Engineer: The surface to cover is the exposed edge and face of a β-sheet, next to a loop rich in acidic residues. It belongs to a Tat (twin-arginine translocation) pathway signal sequence protein from Natrialbaceae, and the binder is a 63-residue minibinder.
Target sequence: MNRRKFLAGSGCATSLVLAGCLGNNDDDDSRVTRVVARPYDTAPPESETTSVEDPEIGGPIESVVVEAIETNNTATQRLDDEEEREETINQIEELPRYEGDDEFESAAYVTRNDDAAAVFYEQDD
Starting binder: QFFPRRVISGPNAFERAIARAKELSKDGKFEPVYDYKYDDGKNVYSIYYKDKNGRLDLIVARV

Predicted starting complex, target first:
Amino acid sequence: MNRRKFLAGSGCATSLVLAGCLGNNDDDDSRVTRVVARPYDTAPPESETTSVEDPEIGGPIESVVVEAIETNNTATQRLDDEEEREETINQIEELPRYEGDDEFESAAYVTRNDDAAAVFYEQDD
Amino acid sequence: QFFPRRVISGPNAFERAIARAKELSKDGKFEPVYDYKYDDGKNVYSIYYKDKNGRLDLIVARV
């Protein structure tokens, strides 16, 4: 298992914290977009990846990939500026994609030296 | 689908995300994982499941 070993581990549904007991979450930022990087020890074997140093990798993607790898935690950056948001989305959409398996989620994988991160963007529904 | 990942929020978001993951899964199995804190202080969970094609995917919930 990669450094995110709990992805396919046993103990499904162990988070019985009942987080769903939370009440009203009526927030006004439903259209927020974030670039997200989740660290992995290595990219999926034989996958097509992109180096974080690749010119097609913009600043926001580089920043979250580096932070995720260095901290070994998911990193995010909110994309509030319209131009930066559109550029970042386009960059992510053009990255090679890996169809997930038992060990690696479906995502684009960006590398930094021997480490990797799954890269994607999130938008509020 | 790879991008974007839609974030489910609002009333009972966690339960709704779990229900969606079960619906999309091939076997009804899922694994909720705490992911990160949203910029408004709420928590984001990734609810992992294996889809009908055997791919590992997830539903995102802001709670």
How does the starting design sit on that surface?

Analyst: Binder Phe2 and Phe3 pack around target Arg97, with Phe3 reaching Phe120 and Tyr121. Binder strand 1 pairs through its backbone with target Tyr121, Gln123 and Asp125. Charged binder side chains face opposite charges: Arg5 meets target Glu105, Lys50 meets Asp102, Arg55 meets Glu99 and Arg62 meets Asp124. Both the structures and the effects discussed here are computed, with each predicted complex judged at its interface; none of it is measured.

Engineer: Trial 1 is p.Pro4Val/p.Tyr38Asp, in strands 1 and 2. What does it do?

Analyst: The pair is predicted to strengthen binding, and both mutations carry forward into the new parent. Val4 keeps Pro4's packing on target Tyr121 and Gln123. Tyr38 hydrogen-bonds to target Arg34 and Asp124; Asp38 instead forms a salt bridge with Arg34. An acid suits that arginine, which may help, but the pose also shifts and the two mutations are not separated.

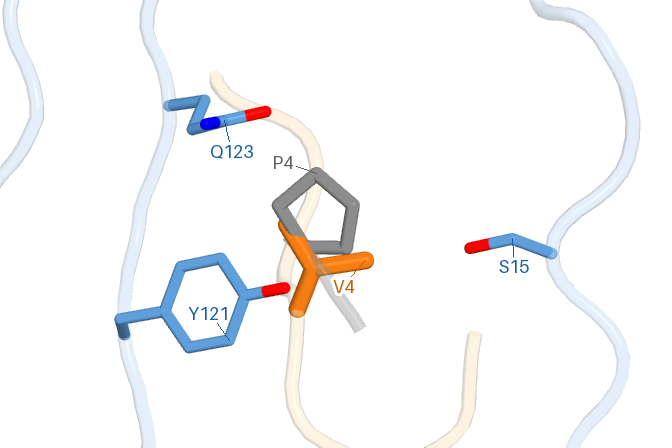
Close-up of p.Pro4Val with target Tyr121 and Gln123, the old binder laid onto the new pose; old side chain gray, new one orange, target residues blue. Dashes in these pictures mark polar contacts in a single prediction; the text follows the consensus of the predictions, so the two can differ.

Engineer: Trial 2 is p.Arg62Leu, in strand 4. How does it fare?

Analyst: It is predicted to be severely damaging, so the parent stays. Arg62 makes a salt bridge with target Asp124, while lying near the like-charged Arg34. The model gives no reliable placement for Leu62. Leucine has no charge to offer Asp124, which probably contributes.

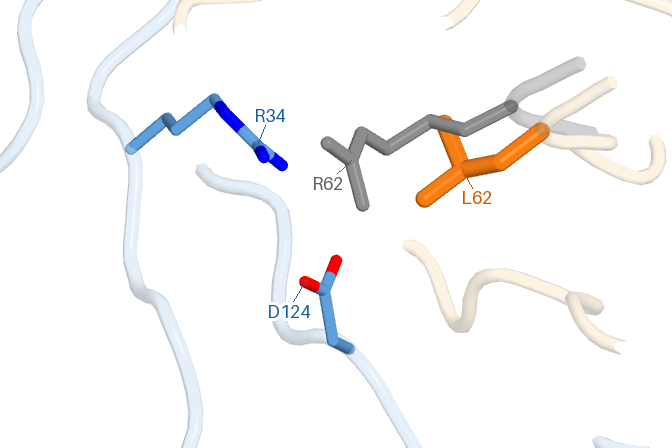
Close-up of p.Arg62Leu with target Arg34 and Asp124.

Engineer: Trial 3 is p.Arg5Tyr, in strand 1. What is the effect?

Analyst: It is predicted to weaken binding, and the parent is kept. Tyr5 retains the side-chain hydrogen bond to the backbone of target Ser106, the packing on Phe120 and the strand pairing. What disappears is Arg5's salt bridge with target Glu105, and binder Phe2 loses its packing on Glu99 and Ser106. The missing positive charge is a likely factor.

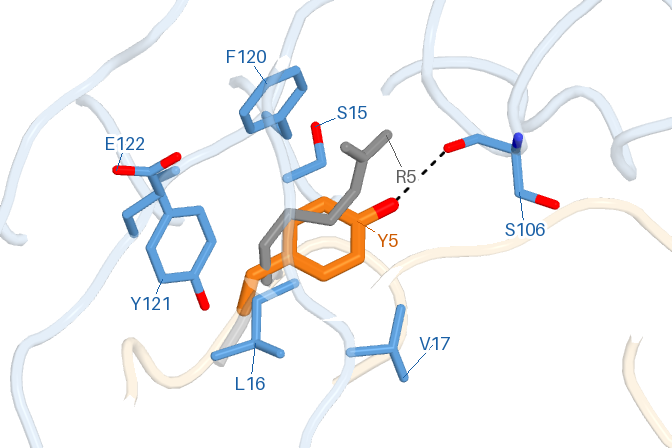
Close-up of p.Arg5Tyr with target Ser106, Phe120 and Tyr121 among the residues drawn.

Engineer: Trial 4 is p.Asp38Glu/p.Arg62Lys. Both mutations preserve charge. What follows?

Analyst: Together they are predicted to destabilize the complex strongly; neither is adopted. In the parent, Asp38 pairs with target Arg34 and Arg62 with target Asp124. Neither replacement is placed reliably, so its contacts can't be read. Matching charge is evidently not enough for this pair, and side-chain size or shape may matter, but the trial cannot say at which position.

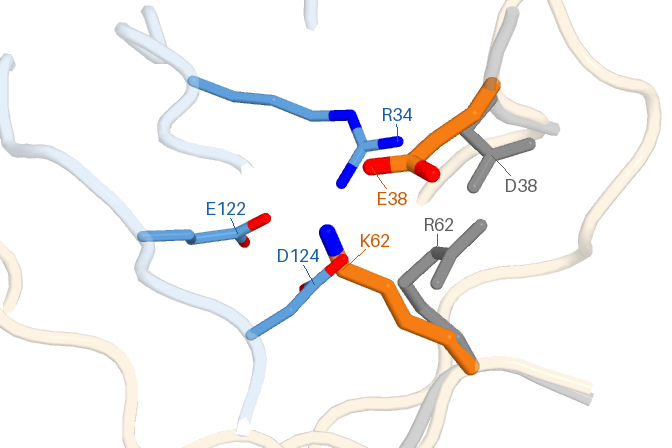
Close-up of p.Arg62Lys/p.Asp38Glu with target Arg34, Glu122 and Asp124, the variant laid onto the earlier design's pose.

Engineer: Trial 5 is p.Val4Tyr/p.Asp35Gln, in strands 1 and 2. What is the result?

Analyst: The pair is predicted to diminish binding, leaving the parent unchanged. Tyr4 still packs on target Tyr121 and Gln123. Gln35 keeps a hydrogen bond to Thr74 but meets target Arg38 through a hydrogen bond rather than Asp35's salt bridge. Losing that charge pair may count, though the bulkier Tyr4 could equally be at fault.

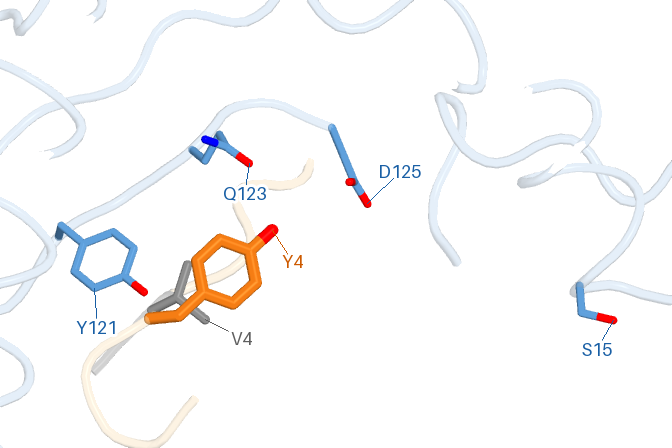
Close-up of p.Val4Tyr with target Tyr121, Gln123 and Asp125 among the residues drawn.

Engineer: Trial 6 is p.Phe2Tyr/p.Leu56Met, in the first loop and strand 4. What happens?

Analyst: It is predicted to be damaging, and the parent remains. Phe2 packs across target Arg97, Tyr98, Glu99, Ser106 and Ala107. Tyr2 keeps only Arg97, adding a hydrogen bond from its own backbone to Glu93. Leu56 packs on target Phe6, whereas Met56 makes only slight contact with Asp101, Asp102 and Ser106. Reduced packing at both sites fits the decline, without dividing the blame.

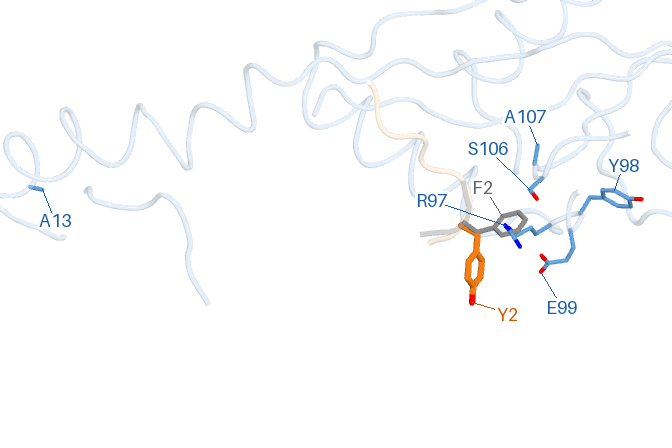
Close-up of p.Phe2Tyr with target Arg97, Tyr98, Glu99, Ser106 and Ala107 among the residues drawn.

Engineer: Trial 7 is p.Phe3Ile, in the same loop. How does it score against the parent?

Analyst: It is predicted to weaken binding greatly, and is dropped. Phe3 packs on target Ile92, Glu93, Arg97, Ala107, Ala108 and Tyr121. No dependable position emerges for Ile3. Isoleucine is smaller and lacks an aromatic ring, so it probably fills this broad site less well.

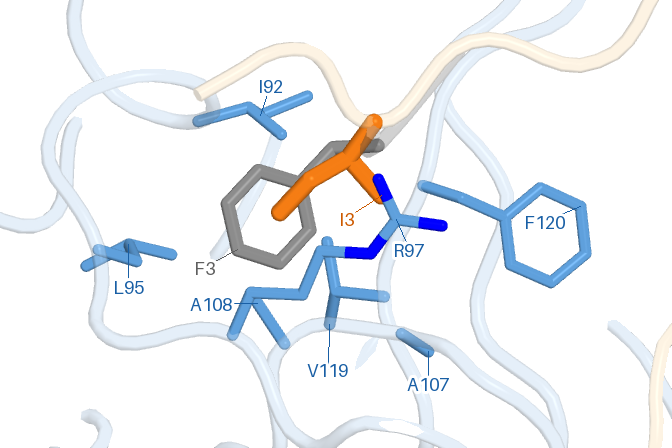
Close-up of p.Phe3Ile with target Ile92, Arg97, Ala107 and Ala108 among the residues drawn.

Engineer: Trial 8 is p.Lys37Gln/p.Ser46Tyr, in strands 2 and 3. What does the prediction say?

Analyst: The pair is predicted to boost binding, so both mutations join the parent. Position 37 has no steady target contact before or after. Ser46 just grazes target Arg38; Tyr46 packs on Arg38 and Phe120. The added aromatic surface is a plausible reason. The pose shifts too: binder Arg62 gains a salt bridge with target Glu122, while binder Asp39 loses one with Arg34.

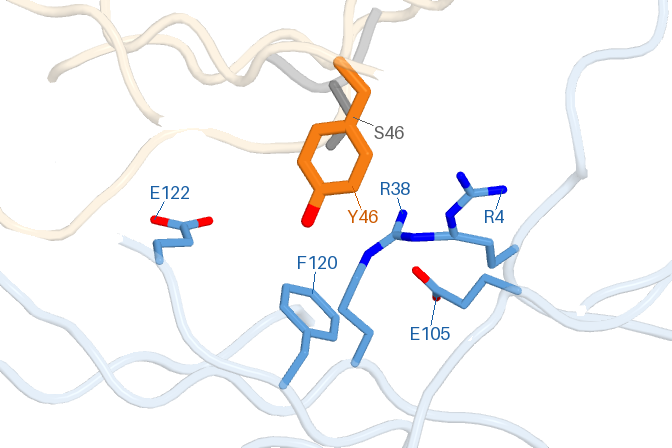
Close-up of p.Ser46Tyr with target Arg38, Phe120 and Glu122 among the residues drawn.

Engineer: Trial 9 is p.Val4Pro on the updated parent, restoring the starting residue there. What is the outcome?

Analyst: It is predicted to destabilize the complex severely, so Val4 stays. Pro4 packs on the same target residues, Tyr121 and Gln123, so its own contacts don't explain the drop. Nearby, binder Phe3 loses its packing on target Ala108 and its backbone pairing with Tyr121. Proline's rigidity may disturb this stretch.

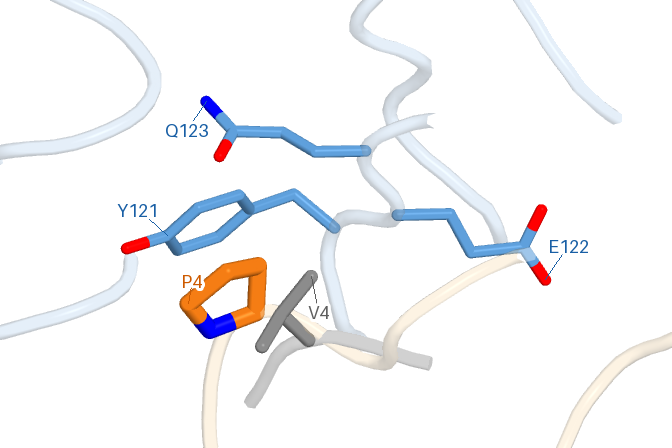
Close-up of p.Val4Pro with target Tyr121, Glu122 and Gln123.

Engineer: Trial 10 is p.Pro32Arg, at strand 2. What changes?

Analyst: This single mutation is predicted to be highly advantageous, and Arg32 enters the parent. Pro32 has no steady target contact, while the Arg32 side chain hydrogen-bonds to the backbone of target Asp102 and Glu103. A long, positively charged side chain plausibly suits this acidic loop. The gain comes despite losing the salt bridges from binder Arg5 to Glu105 and from binder Asp35 to Arg38.

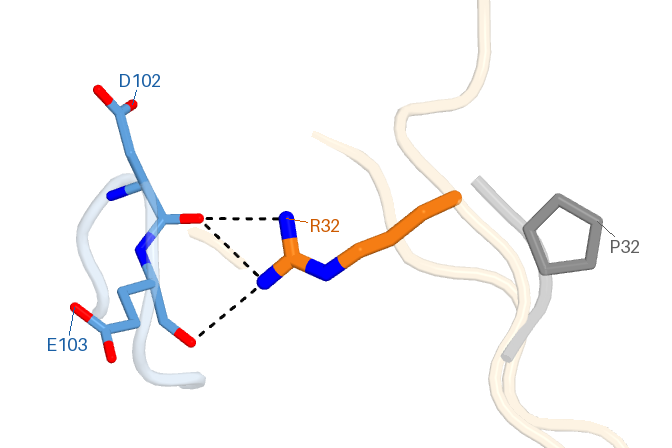
Close-up of p.Pro32Arg with target Asp102 and Glu103, the old binder laid onto the new pose.

Engineer: Trial 11 is p.Leu56Ile/p.Arg62Gln, both in strand 4. How does the complex respond?

Analyst: Binding is predicted to diminish sharply, and the parent is retained. Leu56 now packs on target Gly100, Asp101, Phe104 and Glu105, and its backbone bonds to Gly100 and Ser106. Arg62 packs on target Arg34. Neither new side chain is confidently placed. Glutamine's missing charge may matter, but the Leu56 change is an equal suspect.

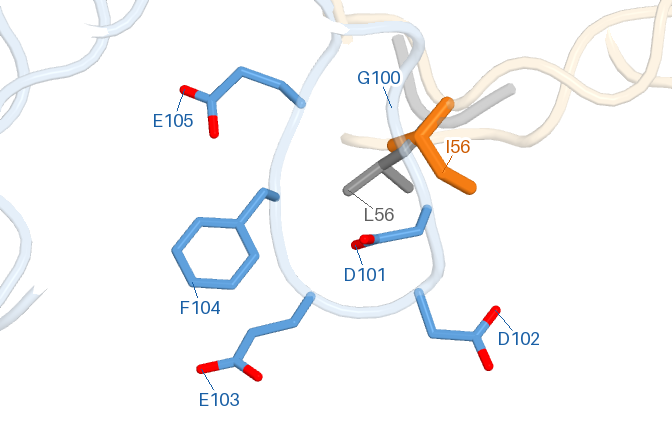
Close-up of p.Leu56Ile with target Gly100, Asp101, Phe104 and Glu105 among the residues drawn, the variant laid onto the earlier design's pose.

Engineer: Trial 12 is p.Arg55Glu/p.Arg62Glu, reversing two charges in strand 4. What is predicted?

Analyst: The double reversal is predicted to be severely damaging and goes no further. Arg55 packs on target Glu99 and forms a salt bridge with it; a glutamate there would face a like charge, a probable source of repulsion. Arg62 packs on target Arg34. The variant's contacts cannot be trusted, and the two effects remain entangled.

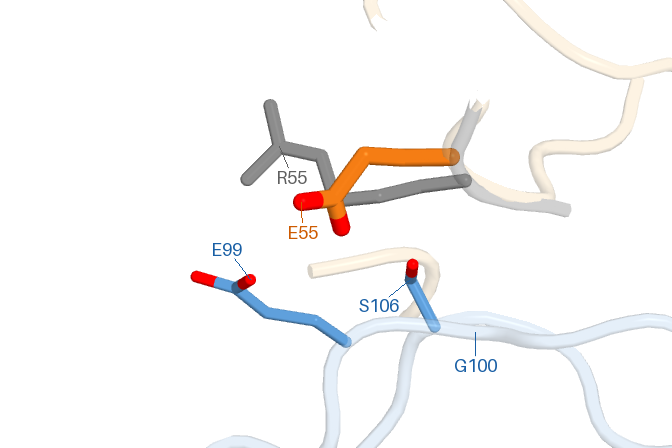
Close-up of p.Arg55Glu with target Glu99, Gly100 and Ser106, the variant laid onto the earlier design's pose.

Engineer: Trial 13 is p.Tyr46Thr/p.Arg62Trp, in strands 3 and 4. What comes of it?

Analyst: The complex is predicted to be strongly destabilized; the parent holds. Tyr46 packs on target Phe120 and hydrogen-bonds to Glu122, and Arg62 packs on Arg34. Thr46 and Trp62 have no settled placement. Threonine is too small to replace the tyrosine ring, a possible contributor alongside the loss of Arg62.

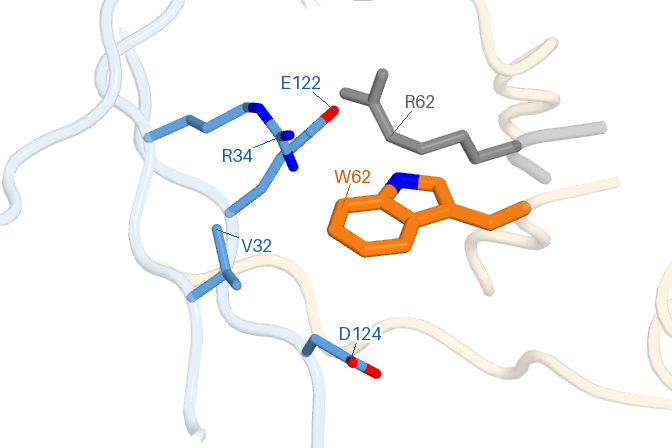
Close-up of p.Arg62Trp with target Arg34, Glu122 and Asp124 among the residues drawn.

Engineer: Trial 14 is p.Arg55Tyr alone. What does it do?

Analyst: It is predicted to be tolerated, with essentially no change in binding, and the parent is left as it is. Tyr55 still packs on target Glu99 and replaces the salt bridge with a hydrogen bond. That polar contact may compensate for the lost charge.

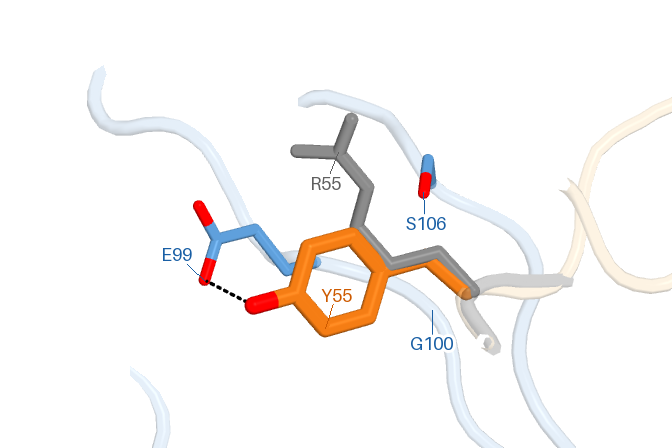
Close-up of p.Arg55Tyr with target Glu99, Gly100 and Ser106.

Engineer: Trial 15 is p.Phe2His/p.Tyr34Glu, in the first loop and strand 2. How does it compare?

Analyst: It is predicted to weaken binding heavily, and neither mutation is kept. His2 gives up Phe2's packing on five target residues, Arg97 to Glu99 plus Ser106 and Ala107, for backbone hydrogen bonds to Glu93 and Arg97. Glu34 gains a salt bridge with target Arg38 but loses Tyr34's packing there and on Thr74. Binder Arg32 also loses its bonds to the acidic loop. Less aromatic packing is a reasonable inference, with the shares unknown.

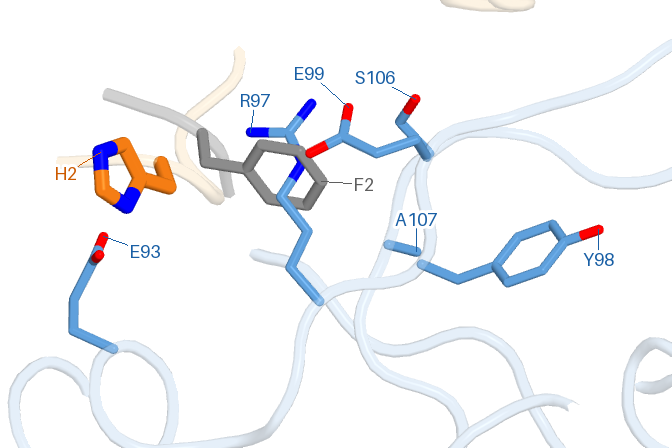
Close-up of p.Phe2His with target Glu93, Arg97, Tyr98, Glu99, Ser106 and Ala107.

Engineer: Trial 16 is p.Phe2Ile/p.Tyr45Phe, in the first loop and strand 3. What is the effect?

Analyst: The pair is predicted to be damaging, so the parent stands. Ile2 retains only a slight contact with target Arg97. Position 45 has no steady target contact in either version. The smaller, non-aromatic side chain at position 2 is therefore the likelier cause, though not a proven one.

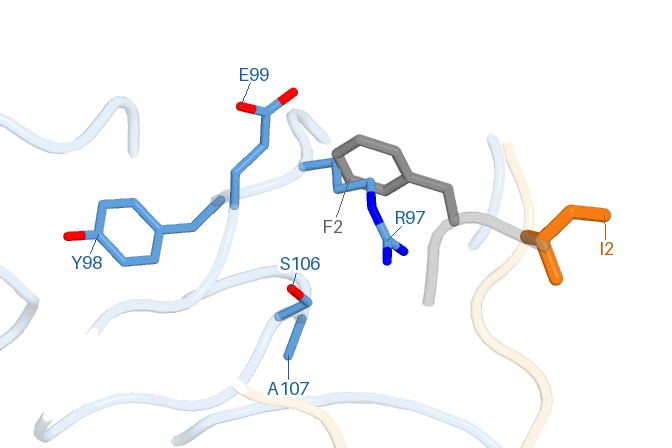
Close-up of p.Phe2Ile with target Arg97, Tyr98, Glu99, Ser106 and Ala107.

Engineer: Trial 17 is p.Ile8Thr/p.Leu56Lys, in strands 1 and 4. What happens?

Analyst: Binding is predicted to fall steeply, and the parent is unchanged. Lys56 swaps Leu56's packing and backbone bonds for one side-chain hydrogen bond to the backbone of target Asp101. Ile8 only grazes Asp125, and Thr8 has no steady contact. Binder Arg32 again loses its bonds to Asp102 and Glu103. Lost greasy packing at position 56 may outweigh lysine's charge.

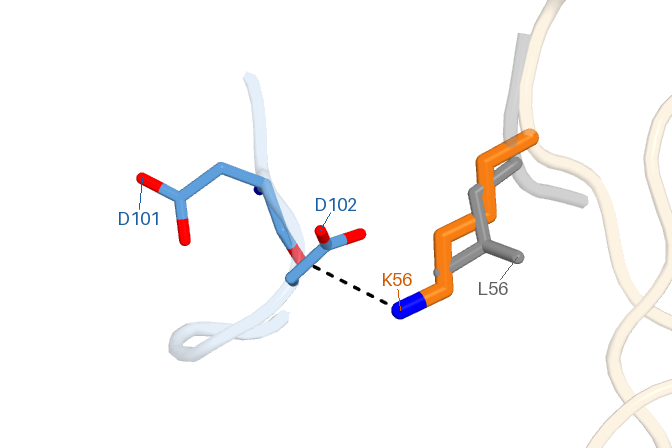
Close-up of p.Leu56Lys with target Asp101 and Asp102, the old binder laid onto the new pose.

Engineer: Trial 18 is p.Val7Ile/p.Tyr46Asn, in strands 1 and 3. What is the verdict?

Analyst: It is predicted to destabilize the complex strongly, and the parent is retained. Ile7 packs on target Glu122, Gln123 and Asp124 as Val7 does, but the backbone pairing with Gln123 and Asp125 is gone. Asn46 barely meets Arg38, losing Tyr46's contacts with Phe120 and Glu122. The missing aromatic ring may contribute; the pair leaves its share open.

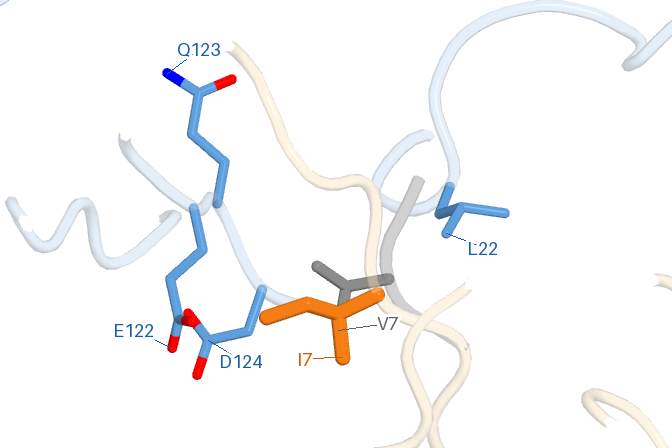
Close-up of p.Val7Ile with target Glu122, Gln123 and Asp124 among the residues drawn, the old binder laid onto the new pose.

Engineer: Which design stands as the overall best?

Analyst: The parent set in Trial 10, carrying p.Pro4Val, p.Pro32Arg, p.Lys37Gln, p.Tyr38Asp and p.Ser46Tyr. It is predicted to bind far better than the starting design.
Final binder: QFFVRRVISGPNAFERAIARAKELSKDGKFERVYDYQDDDGKNVYYIYYKDKNGRLDLIVARV

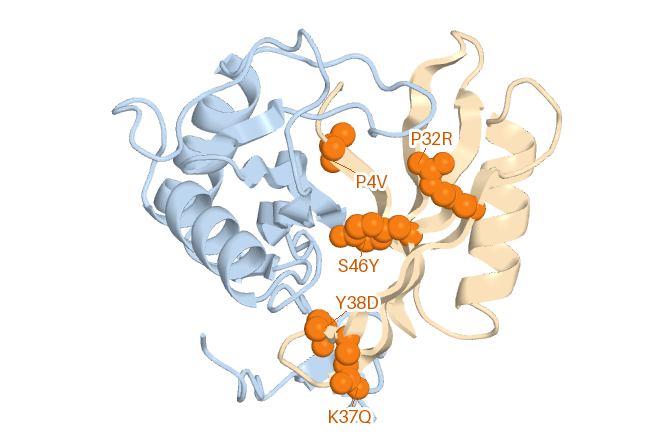
The whole final complex, target pale blue and binder pale orange, with the side chains that differ from the start as orange spheres.

Engineer: What does this target want from a binder?

Analyst: The predictions favor aromatic side chains around target Arg97: phenylalanine at position 3, where isoleucine alone fails, and probably at position 2, where tyrosine, histidine and isoleucine all lose packing, though each was tested with a partner. Position 4 favors valine over proline; tyrosine there remains unresolved.

Facing the acidic loop, arginine at position 32 has the clearest support. Position 55 accepts arginine or tyrosine against Glu99, while glutamate looks unwise. Position 56 appears to want leucine, since methionine, isoleucine and lysine all came in losing pairs.

Over the target's strands, tyrosine at position 46 suits Phe120 and Glu122, with threonine and asparagine doubtful. Arginine is favored at position 5 over tyrosine, although its salt bridge with Glu105 is absent from the best design. Arginine at position 62 is worth keeping: leucine alone is strongly unfavorable, and no paired replacement helped. Aspartate at position 38 can meet Arg34, but its own benefit was never isolated. Above all, avoid trading broad packing for a lone polar contact, and avoid disturbing the strand 1 pairing.